User: Which surface of the target, a ParE-like toxin domain-containing protein from Enterobacterales, does this nanobody cover?

Target: MQLAEFRICQRATPSVVRKATRFIAAWQRGERIYKRLQTNGYIKIDIGPFWRLLSKDGGGHWHLMSHEAYNREIKK

Starting nanobody: DVQLVESGGGLVQPGGSLRLSCAASGRTSSIYMTGWFRQAPGKAREFVVAIYGGISIKDAVSLEGRFTISRDNAKNTVYLQINSLRPEDTAVYYCASAVDDSDDDDSDFFGFDYWGQGTLVTVSS

Predicted structure:
Amino acid sequence: MQLAEFRICQRATPSVVRKATRFIAAWQRGERIYKRLQTNGYIKIDIGPFWRLLSKDGGGHWHLMSHEAYNREIKK
Amino acid sequence: DVQLVESGGGLVQPGGSLRLSCAASGRTSSIYMTGWFRQAPGKAREFVVAIYGGISIKDAVSLEGRFTISRDNAKNTVYLQINSLRPEDTAVYYCASAVDDSDDDDSDFFGFDYWGQGTLVTVSS
């Protein structure tokens, strides 16, 4: 079975990475733990107030990034 | 303690493939993450990929998808598959593991506790 994956855009604490890992595993199982953005159709998962998992292709590729980087990315 | 032994390095032609192995022994049940790093001559050690909870974790600066991590739990062995090898992939490749430690949110995620001695990959024309 091919492993699910995500990419890290900024170094994060072990706690953040553990949470991201759990969310990606849930996504792989088909759980709906994400929110869809109305303006561009991207999906995201919040990890506390300061971190986000973002996918621009409906879950094909996930990127873990700071909330600040996420805000810049979704305005493009 | 955990001991890590890498193998599978060698001399290969550009465009070739290699599978590196990282065999773990000792307190292997305490390992929550295993990763691969590499260090080319005269350069800093570079993160390649890690496996944590069955999920692959890569740096966002892509290595073009040529590096794939996998695990065989029955053998306590983690693999790095390297495809489409290029001369710039020439490096010593290190396996590293992280074990259960405190919930210290100040630590760098890539704070690995145990390291192998490395296996040399040389890509030459």

Model: It covers a strand near the N-terminus, the following loop and one face of a helix. The binder's CDR2 pairs with the target's strand, E5 to I8, and reaches its helix, while the acidic CDR3 forms salt bridges with the target's R11 and R18. Numbering is sequential along each chain, not by an antibody scheme. All structures and outcomes here are computed predictions, not measurements.

User: Would G53T+I55M hurt how the binder sticks?

Model: Yes, it's predicted to hurt badly, leaving no reliable pose. The binder's G53 has no steady contact, but its I55 nestles among the target's A4, F6, T21, I24 and A25. Flexible methionine may fill that hollow poorly, or threonine may strain the loop.

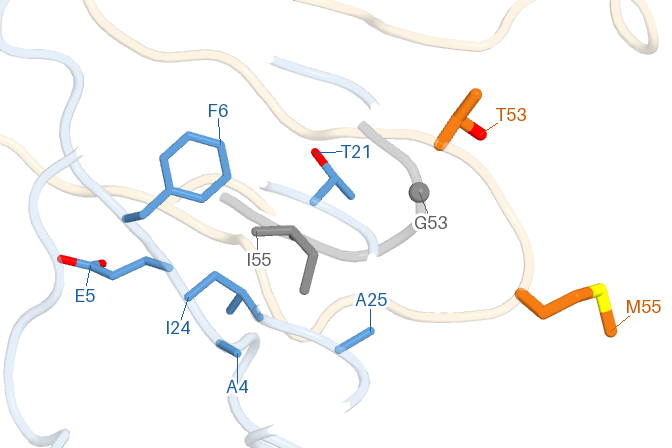
G53T+I55M overlaid on the earlier pose near target F6, T21 and I24, with old side chains gray, new ones orange and target residues blue. The close-ups each come from a single predicted structure, whose polar contacts are dashed; the discussion ignores those that don't recur across predictions.

User: Does G54N+S56V+D100E sacrifice binding strength?

Model: Yes, predicted strength falls sharply, and the placement becomes uncertain. The binder's G54 grazes the target's L3 and A4, and its S56 hydrogen-bonds through the backbone to target A4 and F6. Binder D100 makes no steady contact. The pairing strand may be disturbed, but no mutation can be singled out.

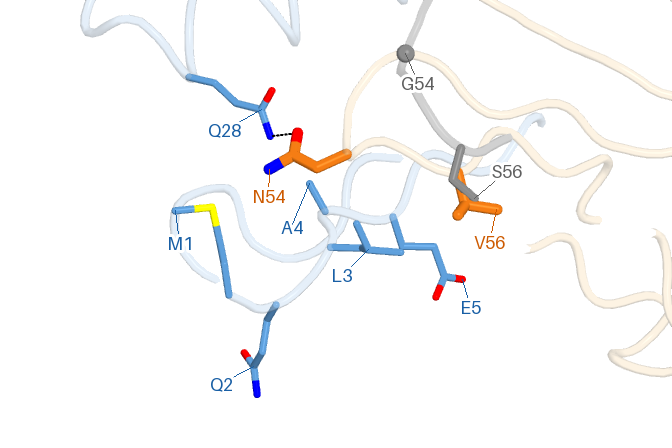
G54N and S56V beside target L3, A4 and E5.

User: Is I51V+D105S+S107Y better, worse or the same as the best design so far?

Model: Far worse, by prediction, with no dependable pose. The binder's I51 rests against target L3, D105 against target T13, and S107 skims target T13 and P14. Shortening the first two could cost contact, while tyrosine could crowd the target's loop.

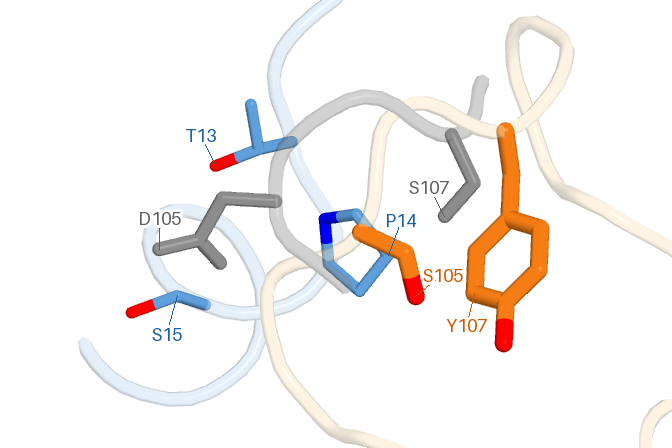
D105S and S107Y overlaid on the earlier pose near target T13, P14 and S15.

User: Is S56A+I57F worse at binding?

Model: Yes, it's modelled as much worse, without a settled pose. The binder's S56 lies along target L3 and E5, and its I57 fits against target F6 and I8. Alanine is less inclined to form a strand, and phenylalanine may be too bulky there.

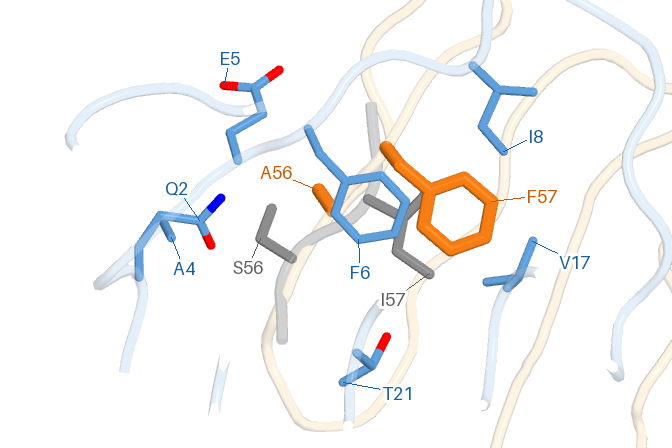
S56A and I57F near target E5, F6 and I8.

User: Is binding preserved with S56V+D108P?

Model: Preserved and improved, the predictions say, so this becomes the best design so far. The binder's V56 keeps serine's contacts with target L3 and E5 and the backbone bonds to target A4 and F6. Branched valine suits a strand and may steady the pairing. Proline gives up the salt bridge to target R11 but may stiffen CDR3.

Elsewhere, binder D105 gains a hydrogen bond to target S15, F109 meets target R11, and F110 meets target V17, while I51 leaves target L3. Neither mutation can take the credit alone.

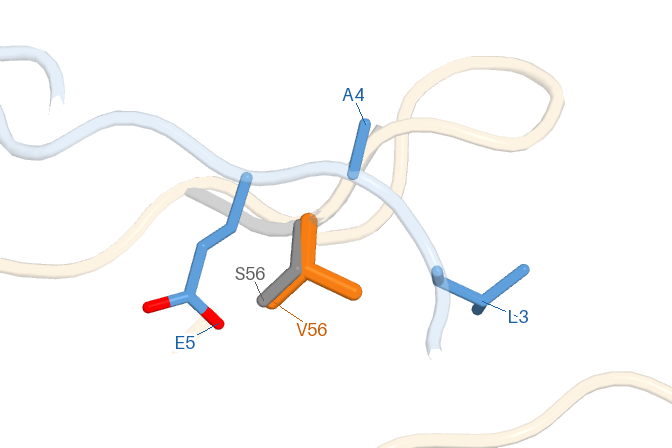
S56V beside target L3, A4 and E5.

User: Building on that, would G54N+F110Y hurt?

Model: Yes, predicted binding suffers heavily, and no convincing pose emerges. The binder's G54 only brushes the target, whereas its F110 lies against target I8 and V17. Tyrosine could bury a hydroxyl on that nonpolar patch, though asparagine may also be responsible.

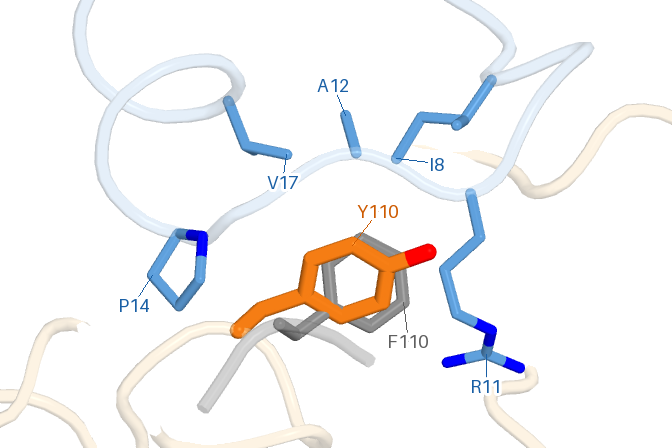
F110Y near target I8, P14 and V17.

User: Does G54N+D100E sacrifice strength?

Model: Yes, a great deal is expected to go, along with any clear pose. The binder's G54 hardly reaches target L3 and A4, and its D100 has no lasting contact, so the contacts explain little. This pair also appears in the earlier candidate containing S56V, which may explain that setback.

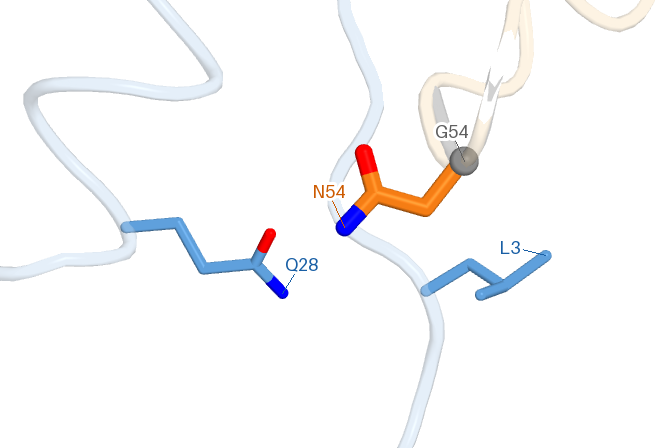
G54N overlaid on the earlier pose near target L3 and Q28.

User: Is G54N+D100E+F110Y better, worse or the same?

Model: Much worse in the prediction, again with uncertain placement. Adding a hydroxyl to the binder's ring beside target I8 and V17 does not rescue the previous pair.

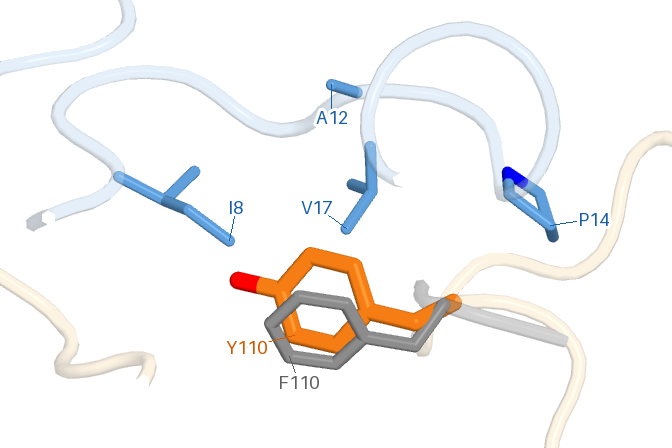
F110Y near target I8, A12 and V17.

User: Is D104E+F109E worse than the best design so far?

Model: Yes, it's computed to be far worse, with no trustworthy pose. The binder's D104 just grazes target P14, and its F109 leans on target R11. Glutamate could in principle pair with that arginine, but losing the aromatic ring may undermine the shape of CDR3.

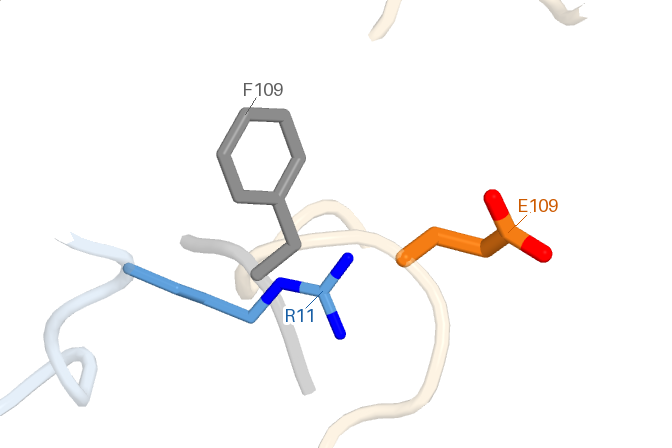
F109E overlaid on the earlier pose beside target R11.

User: Is binding preserved with G54M+K58W+D103Q?

Model: Yes, and predicted to improve, so these mutations are carried forward too. The binder's M54 sits against target L3, which glycine scarcely reached. Its K58 forms a salt bridge with target E5 but lies near the positive R7. Tryptophan removes that like-charge pairing, hydrogen-bonds to E5, covers both side chains and keeps the backbone bonds to target F6 and I8.

Binder Q103 loses the salt bridge to target R18, and Y52 picks up contact with target V17. Better nonpolar contact and less repulsion plausibly outweigh the lost salt bridges, though the mutations' separate effects are unknown.

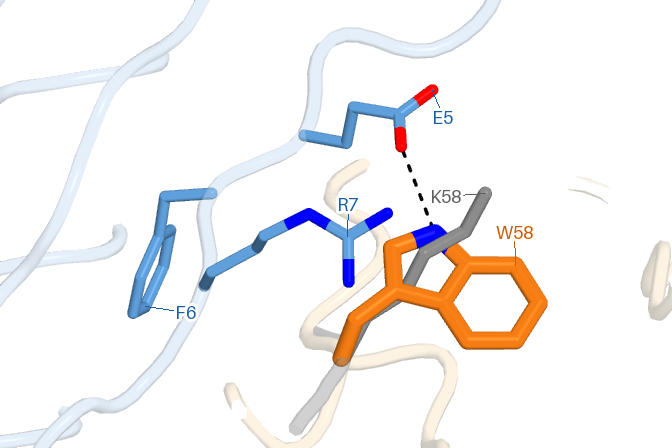
K58W beside target E5, F6 and R7.

User: From there, would Y52F+W58N+P108R hurt?

Model: Yes, severely, according to the prediction, which finds no firm pose. The binder's Y52, lying against target V17, R18 and T21, loses its hydroxyl. Asparagine offers less cover for target E5 and R7 than W58, and arginine at binder position 108 might repel target R11.

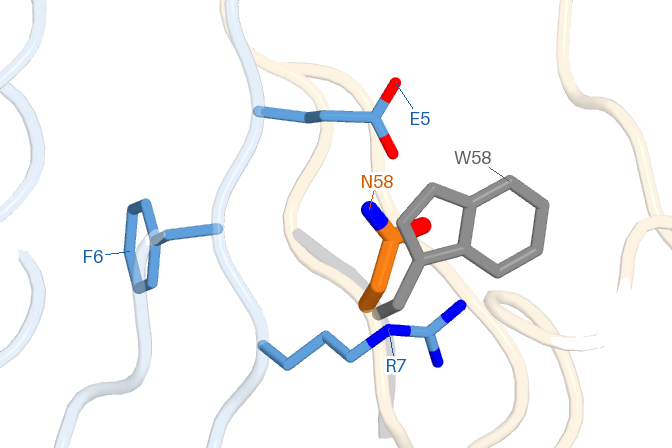
W58N overlaid on the earlier pose beside target E5, F6 and R7.

User: Does M54N+D100E+F110Y sacrifice strength?

Model: Yes, modelled strength drops steeply, and the pose is unresolved. Polar groups arrive where the binder's M54 meets target L3 and its F110 meets target I8 and V17, probably a poor match. Binder D100 has no steady contact to lose.

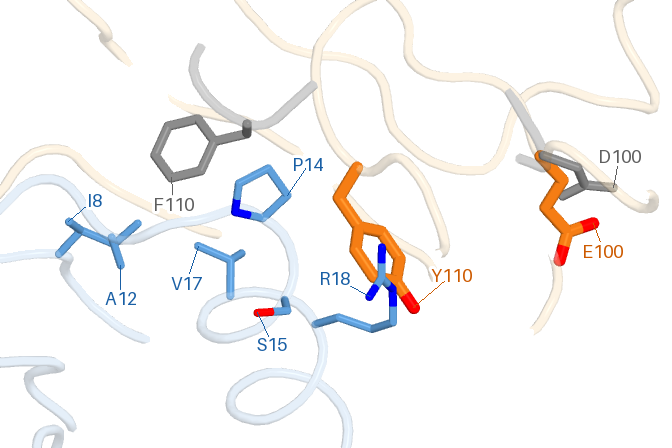
D100E and F110Y overlaid on the earlier pose near target I8, V17 and R18.

User: Is M54N+W58K better, worse or the same?

Model: Predicted to be far worse, with no credible pose. The binder gives up methionine against target L3 and brings a positive charge back toward target R7. Earlier designs dock with that lysine, which casts more suspicion on asparagine.

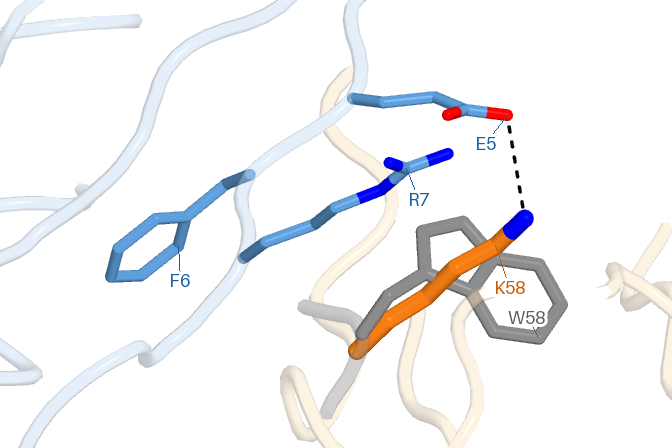
W58K beside target E5, F6 and R7.

User: Is W58K+F110Y worse at binding?

Model: Yes, much worse as computed, and its placement is unclear. Binder M54 stays, so asparagine cannot explain this one. Losing the ring over target E5 and R7, adding a hydroxyl near target I8 and V17, or both could be responsible.

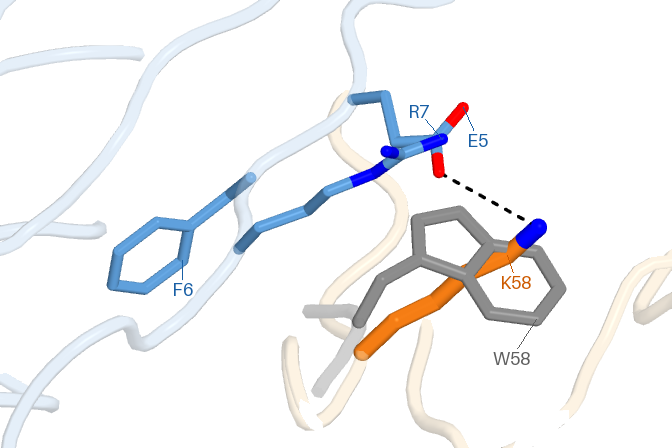
W58K near target E5, F6 and R7.

User: Is binding preserved with M54N+F110Y?

Model: No, it's predicted to be greatly reduced, without an assured pose. Keeping binder W58 is not enough when the side chains facing target L3, I8 and V17 become more polar.

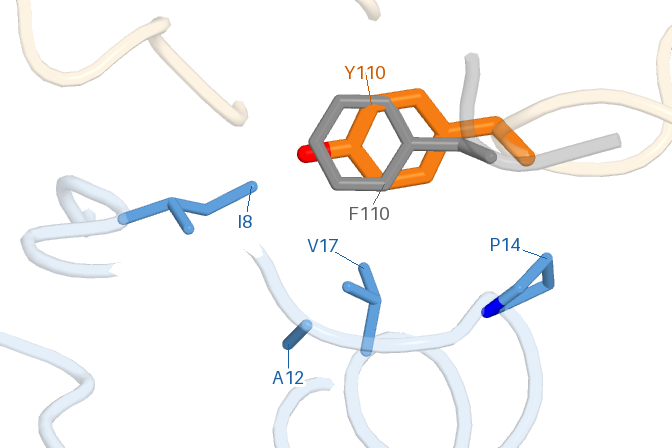
F110Y beside target I8, P14 and V17.

User: Would Y52G+M54N+W58K hurt?

Model: Yes, it's expected to hurt greatly, leaving the pose in doubt. Glycine removes the binder's ring from target V17, R18 and T21, probably compounding the changes opposite target L3, E5 and R7.

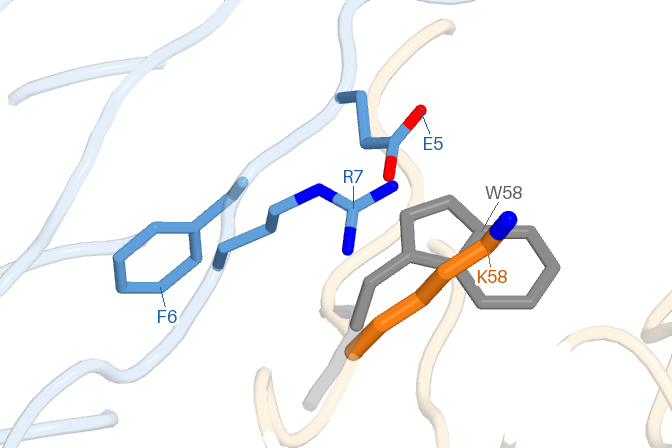
W58K alongside target E5, F6 and R7.

User: Which design is best overall?

Model: The one carrying G54M+S56V+K58W+D103Q+D108P. It is predicted to bind far better than the start, with moderate confidence in its interface.

Final nanobody: DVQLVESGGGLVQPGGSLRLSCAASGRTSSIYMTGWFRQAPGKAREFVVAIYGMIVIWDAVSLEGRFTISRDNAKNTVYLQINSLRPEDTAVYYCASAVDDSQDDDSPFFGFDYWGQGTLVTVSS

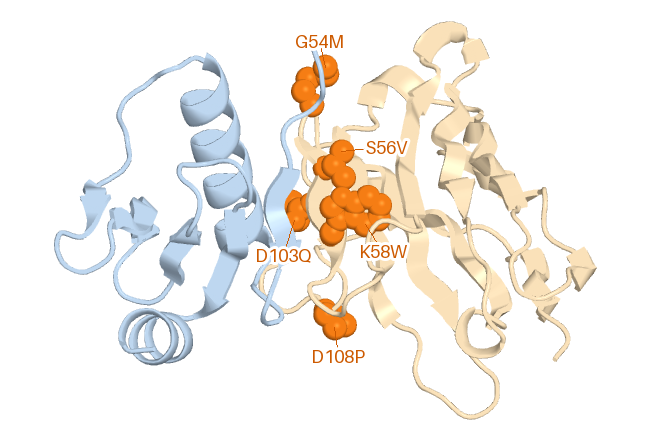
The final complex, with the target pale blue, the binder pale orange and side chains that differ from the start as orange spheres.

User: What does this target want from a binder?

Model: The predictions favor a paired strand, with binder V56, W58 and A60 making backbone bonds to target A4, F6 and I8. Around it they favor nonpolar side chains: M54 against target L3, branched I55 and I57 around target F6, and a broad ring at 58 over target E5 and R7. Aromatic Y52 and F110 flank target V17, while polar D105 bonds to target S15 and small S107 meets target P14. The starting salt bridges appear dispensable.

The predictions argue against asparagine at binder position 54 and tyrosine at 110, since every candidate with either fares far worse. They also suggest caution about replacing I55 or I57 or removing the rings at 52, 58 and 109. None of these mutations appears alone, so each warning remains an inference.